Biochemist: A methionine near the C-terminus of our target, a putative eukaryotic calmodulin, meets both helices of a 65-residue minibinder.

The target sequence is MADETTTELPEENLSVEKIAEFREAFNLFDKDGDGNITTKELGTCMRSLGQNPTEAEIAELICEVDVEGTGLIDFTSFVLIMAKKIKDVDNEEELREAFRIFDKEGNGFITASELRHIMMNLGEKLTEEECDEMIREADVMGDGNINYEEFVTMMMSK

The starting binder is SSSRRRREREARADRIAEEITVLLLQFMLLLRELARRGGRDPEIEARLRYLRRRVFELLEEFKQR

The two are predicted to dock like this:
């Protein structure tokens, strides 16, 4: 018997109830009852489950699961898509919570002075000049305030 | 005491959040550099994957604070 442990996917604790919810939504779009939905229906199915993927995100997801270009998505592939999107949303929310340690009023910014202090205290990898260079590049508006929403957006987009 | 343990948990959460913040800055700056180089550079892409993984490892620790 082949050892299945080498192919673990990072599926994070999907409950039986959640998978049943996915099945119900999937079945509404599986009109032929053949166990598939079309790639054209993927976005609408995801939206019925509370997700808001952009068209670009949908196109990427299709490329990842419909490698052969059949135009069809089976339930297993749909579950993997949903698990990834739910994990990404949860991670995004927690990233924002981490930044709120430095932005308790929720203004959406970290001051350049505060960021510099953080960078200098985390270790001795960076010189003052390196920190100043990085902060200058991050301070797009040049006003001493760094908008950390861009950090979150870029991390989640890649 | 319970007050000391609470302060220790808060200090740990602060240190994790500080590390995440710096890693995200490095990730953002590398993405901008990749864009300047036309969107494809295998070494930058590998560093971006590494930084993303590190951030998510720290984020799991932060969730457990």
């Amino acid at each position: 018997m082949a050892d299945e442990t080498t192919t673990e996917l990072p599926e994070e604790n999907l409950s039986v109830e959640k998978i049943a919810e996915f099945r119900e939504a999937f079945n509404l779009f599986d009109k032929d009852g053949d166990g598939n939905i079309t790639t054209k229906e993927l976005g609408t199915c995801m939206r019925s489950l509370g997700q808001n993927p952009t068209e670009a995100e949908i196109a990427e997801l299709i490329c990842e699961v419909d490698v052969e270009g059949t135009g069809l998505i089976d339930f297993t592939s749909f579950v993997l898509i949903m698990a990834k999107k739910i994990k990404d949303v949860d991670n995004e929310e927690e990233l924002r919570e981490a930044f709120r340690i430095f932005d308790k009023e929720g203004n959406g910014f970290i001051t350049a002075s505060e960021l510099r202090h953080i960078m200098m205290n985390l270790g001795e990898k960076l010189t003052e000049e390196e920190c100043d260079e990085m902060i200058r590049e991050a301070d797009v508006m040049g006003d001493g305030n760094i908008n950390y929403e861009e950090f979150v957006t870029m991390m989640m987009s890649k | 005491s319970s007050s000391r343990r609470r302060r220790e948990r808060e200090a740990r959460a602060d240190r994790i959040a500080e590390e995440i913040t710096v890693l995200l800055l490095q990730f953002m700056l590398l993405l901008r550099e990749l864009a300047r180089r036309g969107g494809r550079d295998p070494e930058i892409e590998a560093r971006l994957r590494y930084l993303r993984r590190r951030v998510f490892e720290l984020l799991e620790e932060f969730k457990q604070r």

How are candidates judged?

Structural biologist: Each is compared with the parent, the best design so far. Both the structures and the changes in binding are computed, not measured.

Biochemist: Take R52K. Binder Arg52, in helix 2, rests against that methionine, Met155, and target Lys158, hydrogen-bonding to their backbones.

Structural biologist: Lysine is inferior by the score, and the binder cannot be placed reliably. Arginine's longer reach may be needed for backbone bonding.

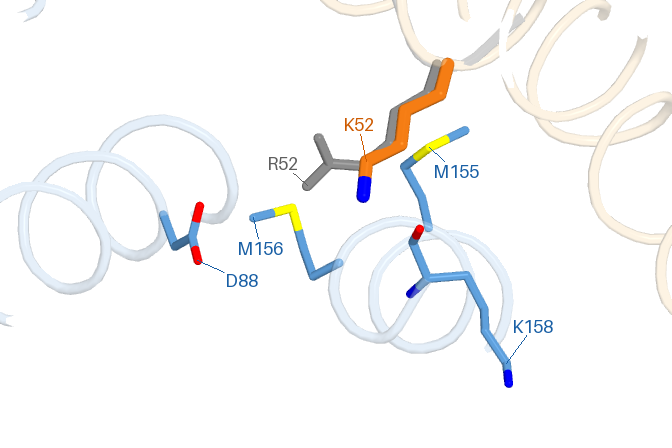
R52K near target Met155 and Lys158, with the old side chain gray, the new one orange and target residues blue. These views use one predicted model apiece and draw its polar contacts as dashes; the text follows the consensus of the predictions, so the two can differ.

Biochemist: What about F27Y in helix 1? Phe27 also lies against target Met155 and Lys158.

Structural biologist: It is predicted to improve binding and becomes the parent. Tyr27 keeps only the Met155 contact, so the contacts don't explain the gain.

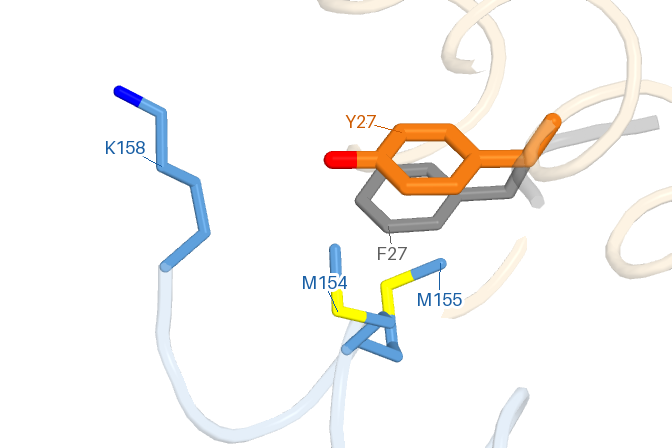
F27Y beside target Met154, Met155 and Lys158.

Biochemist: And E60L, where Glu60 grazes target Lys87 and Asn91?

Structural biologist: That candidate is inferior by the score, with no dependable pose. A negative charge near Lys87 may help even without close contact.

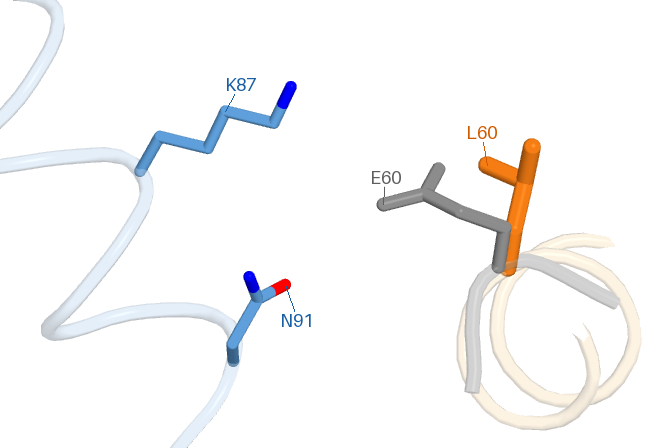
E60L with target Lys87 and Asn91.

Biochemist: Binder Arg36 forms a salt bridge with target Glu137. What does R36L do?

Structural biologist: The score is essentially unchanged, and the parent stays. Leu36 makes no lasting contact, suggesting the bridge is dispensable.

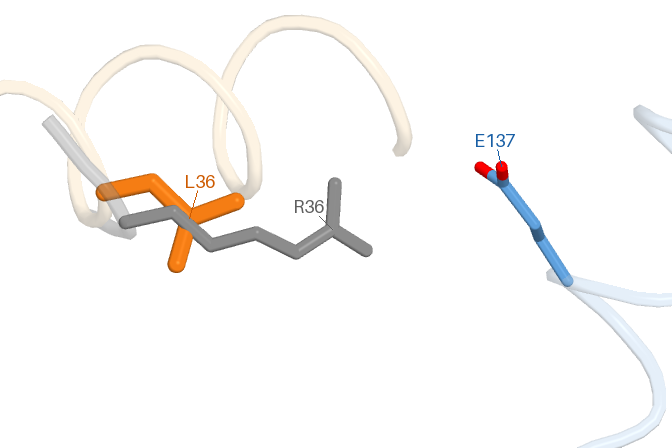
R36L near target Glu137.

Biochemist: How about M28L+L31F+L59K? Met28 touches target Phe151 and Met154, Leu31 touches Met154, and Leu59 sits against Asn91, Glu94 and Leu95.

Structural biologist: Together they are predicted to impair binding severely. No trustworthy pose emerges, and the blame cannot be assigned to any one substitution.

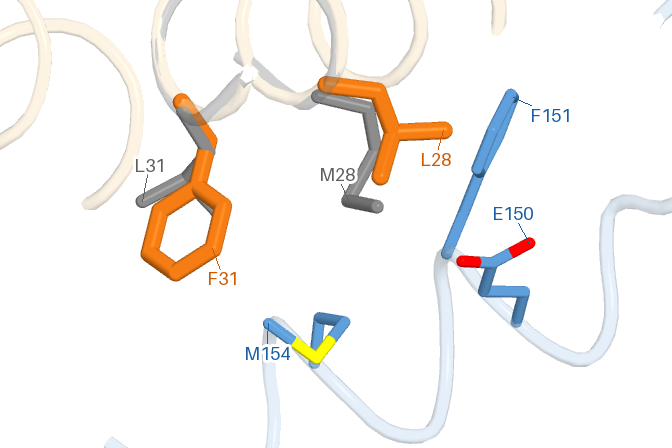
M28L and L31F, laid onto the parent's pose, with target Glu150, Phe151 and Met154.

Biochemist: Binder Tyr27 leans on target Met155. What happens with Y27S?

Structural biologist: Serine is inferior by the score and leaves the binder's placement uncertain. It is probably too small to cover the methionine as a ring does.

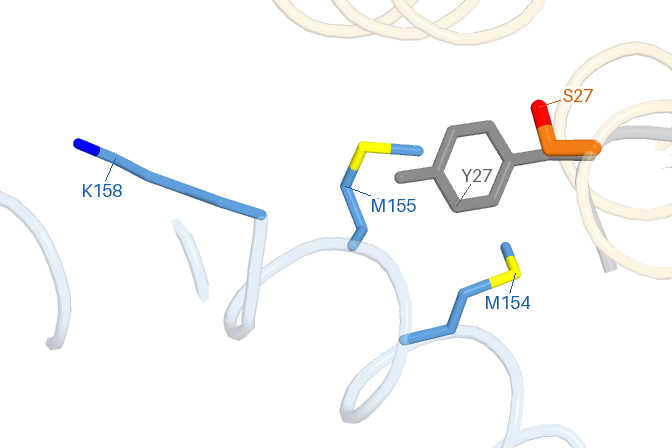
Y27S beside target Met154, Met155 and Lys158.

Biochemist: And L59Q, at the leucine contacting target Asn91, Glu94 and Leu95?

Structural biologist: It is far inferior by the score, without a reliable pose. Leu95 and the carbon portions of the neighboring side chains likely need a nonpolar partner. That would also fit the earlier candidate containing L59K.

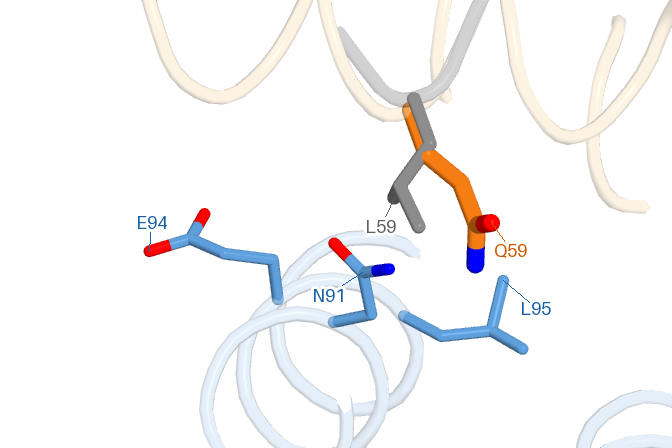
L59Q, laid onto the parent's pose, with target Asn91, Glu94 and Leu95.

Biochemist: What of L31R, where Leu31 rests on target Met154?

Structural biologist: Arginine is superior by the score and is carried forward. It still lies along Met154, reaches Lys158 and hydrogen-bonds to the Met154 backbone. That bond, near the end of a target helix, may outweigh repulsion from the lysine.

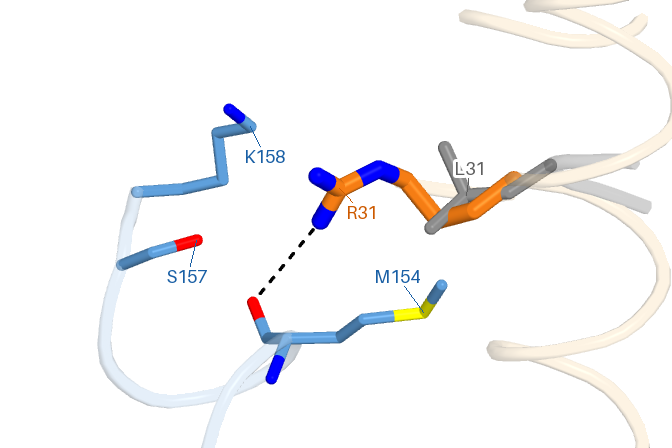
L31R with target Met154, Ser157 and Lys158.

Biochemist: Binder Phe56 contacts target Asn91, Met155 and Met156. How does F56V fare?

Structural biologist: It is predicted to impair binding greatly. Val56 only brushes Asn91 and Met156, while binder Leu25 loses target Phe151 and binder Tyr27 loses a recently gained contact with Met154. The large ring probably fills space that valine cannot, helping seat both helices.

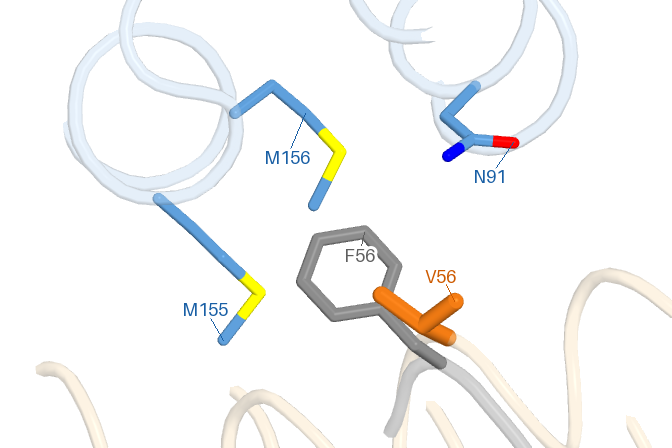
F56V among target Asn91, Met155 and Met156.

Biochemist: And Y27H? In this parent, Tyr27 touches target Met154 and Met155.

Structural biologist: Histidine is superior by the score, giving a new parent. His27 keeps only Met155. Elsewhere, binder Gln26 meets target Met134 and binder Arg31 hydrogen-bonds to target Ser157, though binder Met28 leaves Met154. The benefit may come from these surrounding adjustments.

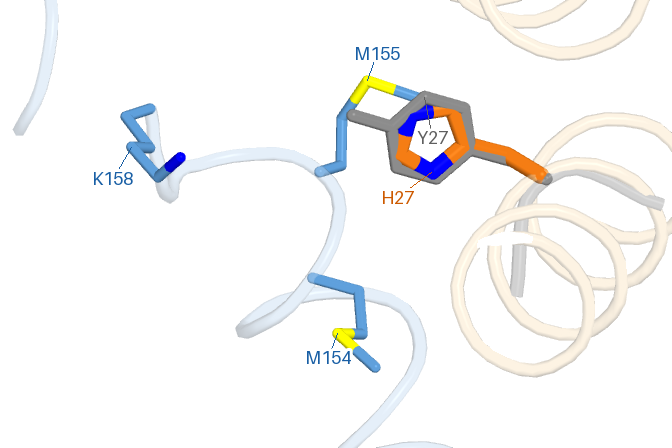
Y27H beside target Met154, Met155 and Lys158.

Biochemist: Binder Leu29 lies against target Met134 and Glu137. What does L29M do?

Structural biologist: The substitution is predicted to impair binding. Met29 keeps the same partners, binder Met28 trades target Glu150 for Met154, and binder Arg32 gains a salt bridge to Glu137. These contacts offer no clear explanation, though holding a more flexible side chain still may carry a cost.

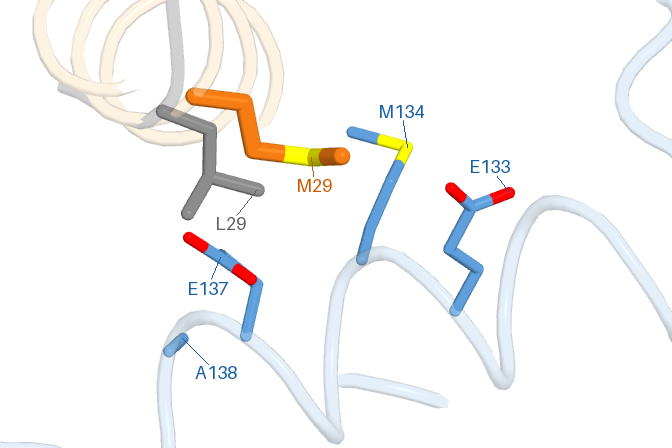
L29M with target Met134 and Glu137.

Biochemist: What about E60Y, with Glu60 now just skimming target Asn91?

Structural biologist: By the score, it is inferior. Tyr60 finds no stable partner, and binder Arg36 loses its bridge to target Glu137. As with leucine here, removing the negative charge may be the cause.

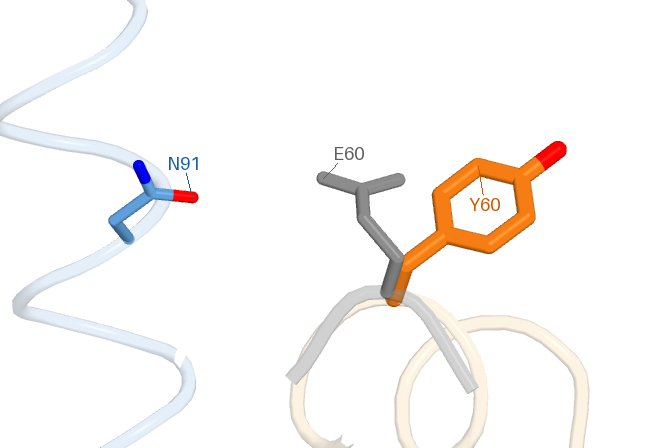
E60Y near target Asn91.

Biochemist: Binder Leu24 nestles among target Leu95, Phe99, Phe151 and Met155. How does L24V compare?

Structural biologist: It scores about level with the parent and is not kept. Val24 loses Leu95 but holds the rest, so this hydrophobic pocket seems to tolerate a smaller branched residue.

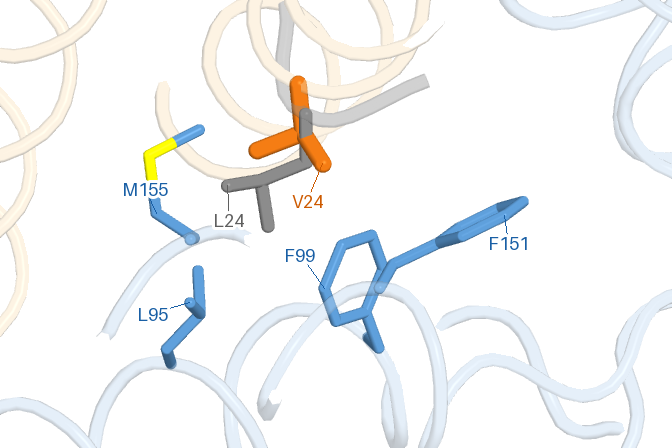
L24V among target Leu95, Phe99, Phe151 and Met155.

Biochemist: And E19L, where Glu19 hardly reaches target Leu122?

Structural biologist: Predicted binding is about the same, so the parent stands. Leu19 also just grazes Leu122, probably sitting too far out to bury much surface.

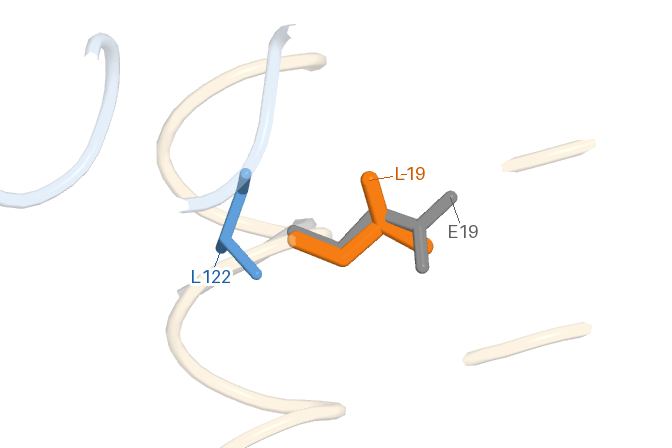
E19L near target Leu122.

Biochemist: Binder Asp14 touches target Ile101. What comes of D14L?

Structural biologist: It roughly ties with the parent, which is retained. Leu14 contacts target Phe102 instead, apparently an even exchange.

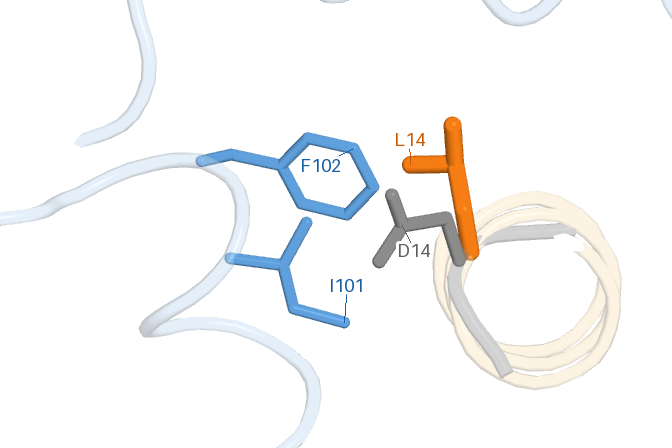
D14L with target Ile101 and Phe102.

Biochemist: What about D14I+L24I+H27Y? Asp14 meets target Ile101, Leu24 occupies the pocket of Leu95, Phe99, Phe151 and Met155, and His27 rests on Met155.

Structural biologist: The combination is predicted to improve binding and becomes the parent. Ile14 lightly touches Ile101 and Phe102, Ile24 keeps the pocket except Leu95, and Tyr27 spans Met154 and Met155. Other contacts shift too: binder Glu18 gains target Leu122, and binder Met28 trades target Glu150 for Glu137 and Met154. Binder Leu25 loses target Met134, and binder Arg31 loses its backbone bond. No single substitution can take the credit, and since histidine outscored tyrosine earlier, the preference at position 27 may depend on its neighbors.

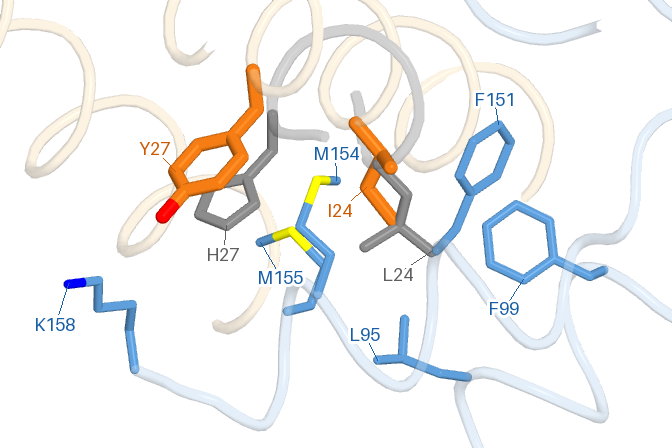
L24I and H27Y with target Leu95, Phe99, Phe151, Met154 and Met155.

Biochemist: Which design is best overall?

Structural biologist: That one, which is far superior to the start by the score and differs from it by D14I+L24I+F27Y+L31R.

Its sequence is SSSRRRREREARAIRIAEEITVLILQYMLLRRELARRGGRDPEIEARLRYLRRRVFELLEEFKQR

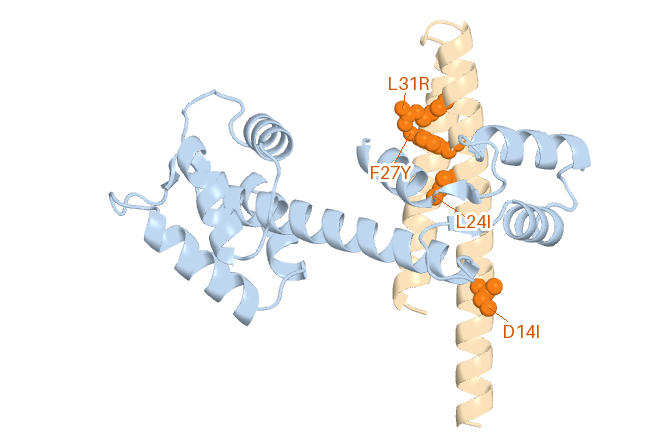
The final complex, with the target pale blue, the binder pale orange and side chains that differ from the start as orange spheres.

Biochemist: So what does this target want from a binder?

Structural biologist: The predictions favor a largely nonpolar face against its methionines and phenylalanines. On binder helix 1, Ala17, Thr21, Val22, Ile24, Leu25 and Met28 cover a surface that includes target Phe99, Phe102, Met119, Phe151 and Met154, although most of those binder positions go unvaried. Position 24 accepts branched aliphatic residues, 27 favors a ring against Met155, and 29 prefers leucine to methionine.

On helix 2, the predictions favor a bulky Phe56 and a nonpolar Leu59, where single substitutions cost most. Arginine suits binder positions 31 and 52, beside the end of the target's last helix, and glutamate suits 60, near target Lys87.

They argue against small side chains at 27 or 56, a polar one at 59, lysine at 52, and leucine or tyrosine at 60. Simply adding leucine at the margins, at 14, 19 or 36, brings no predicted gain.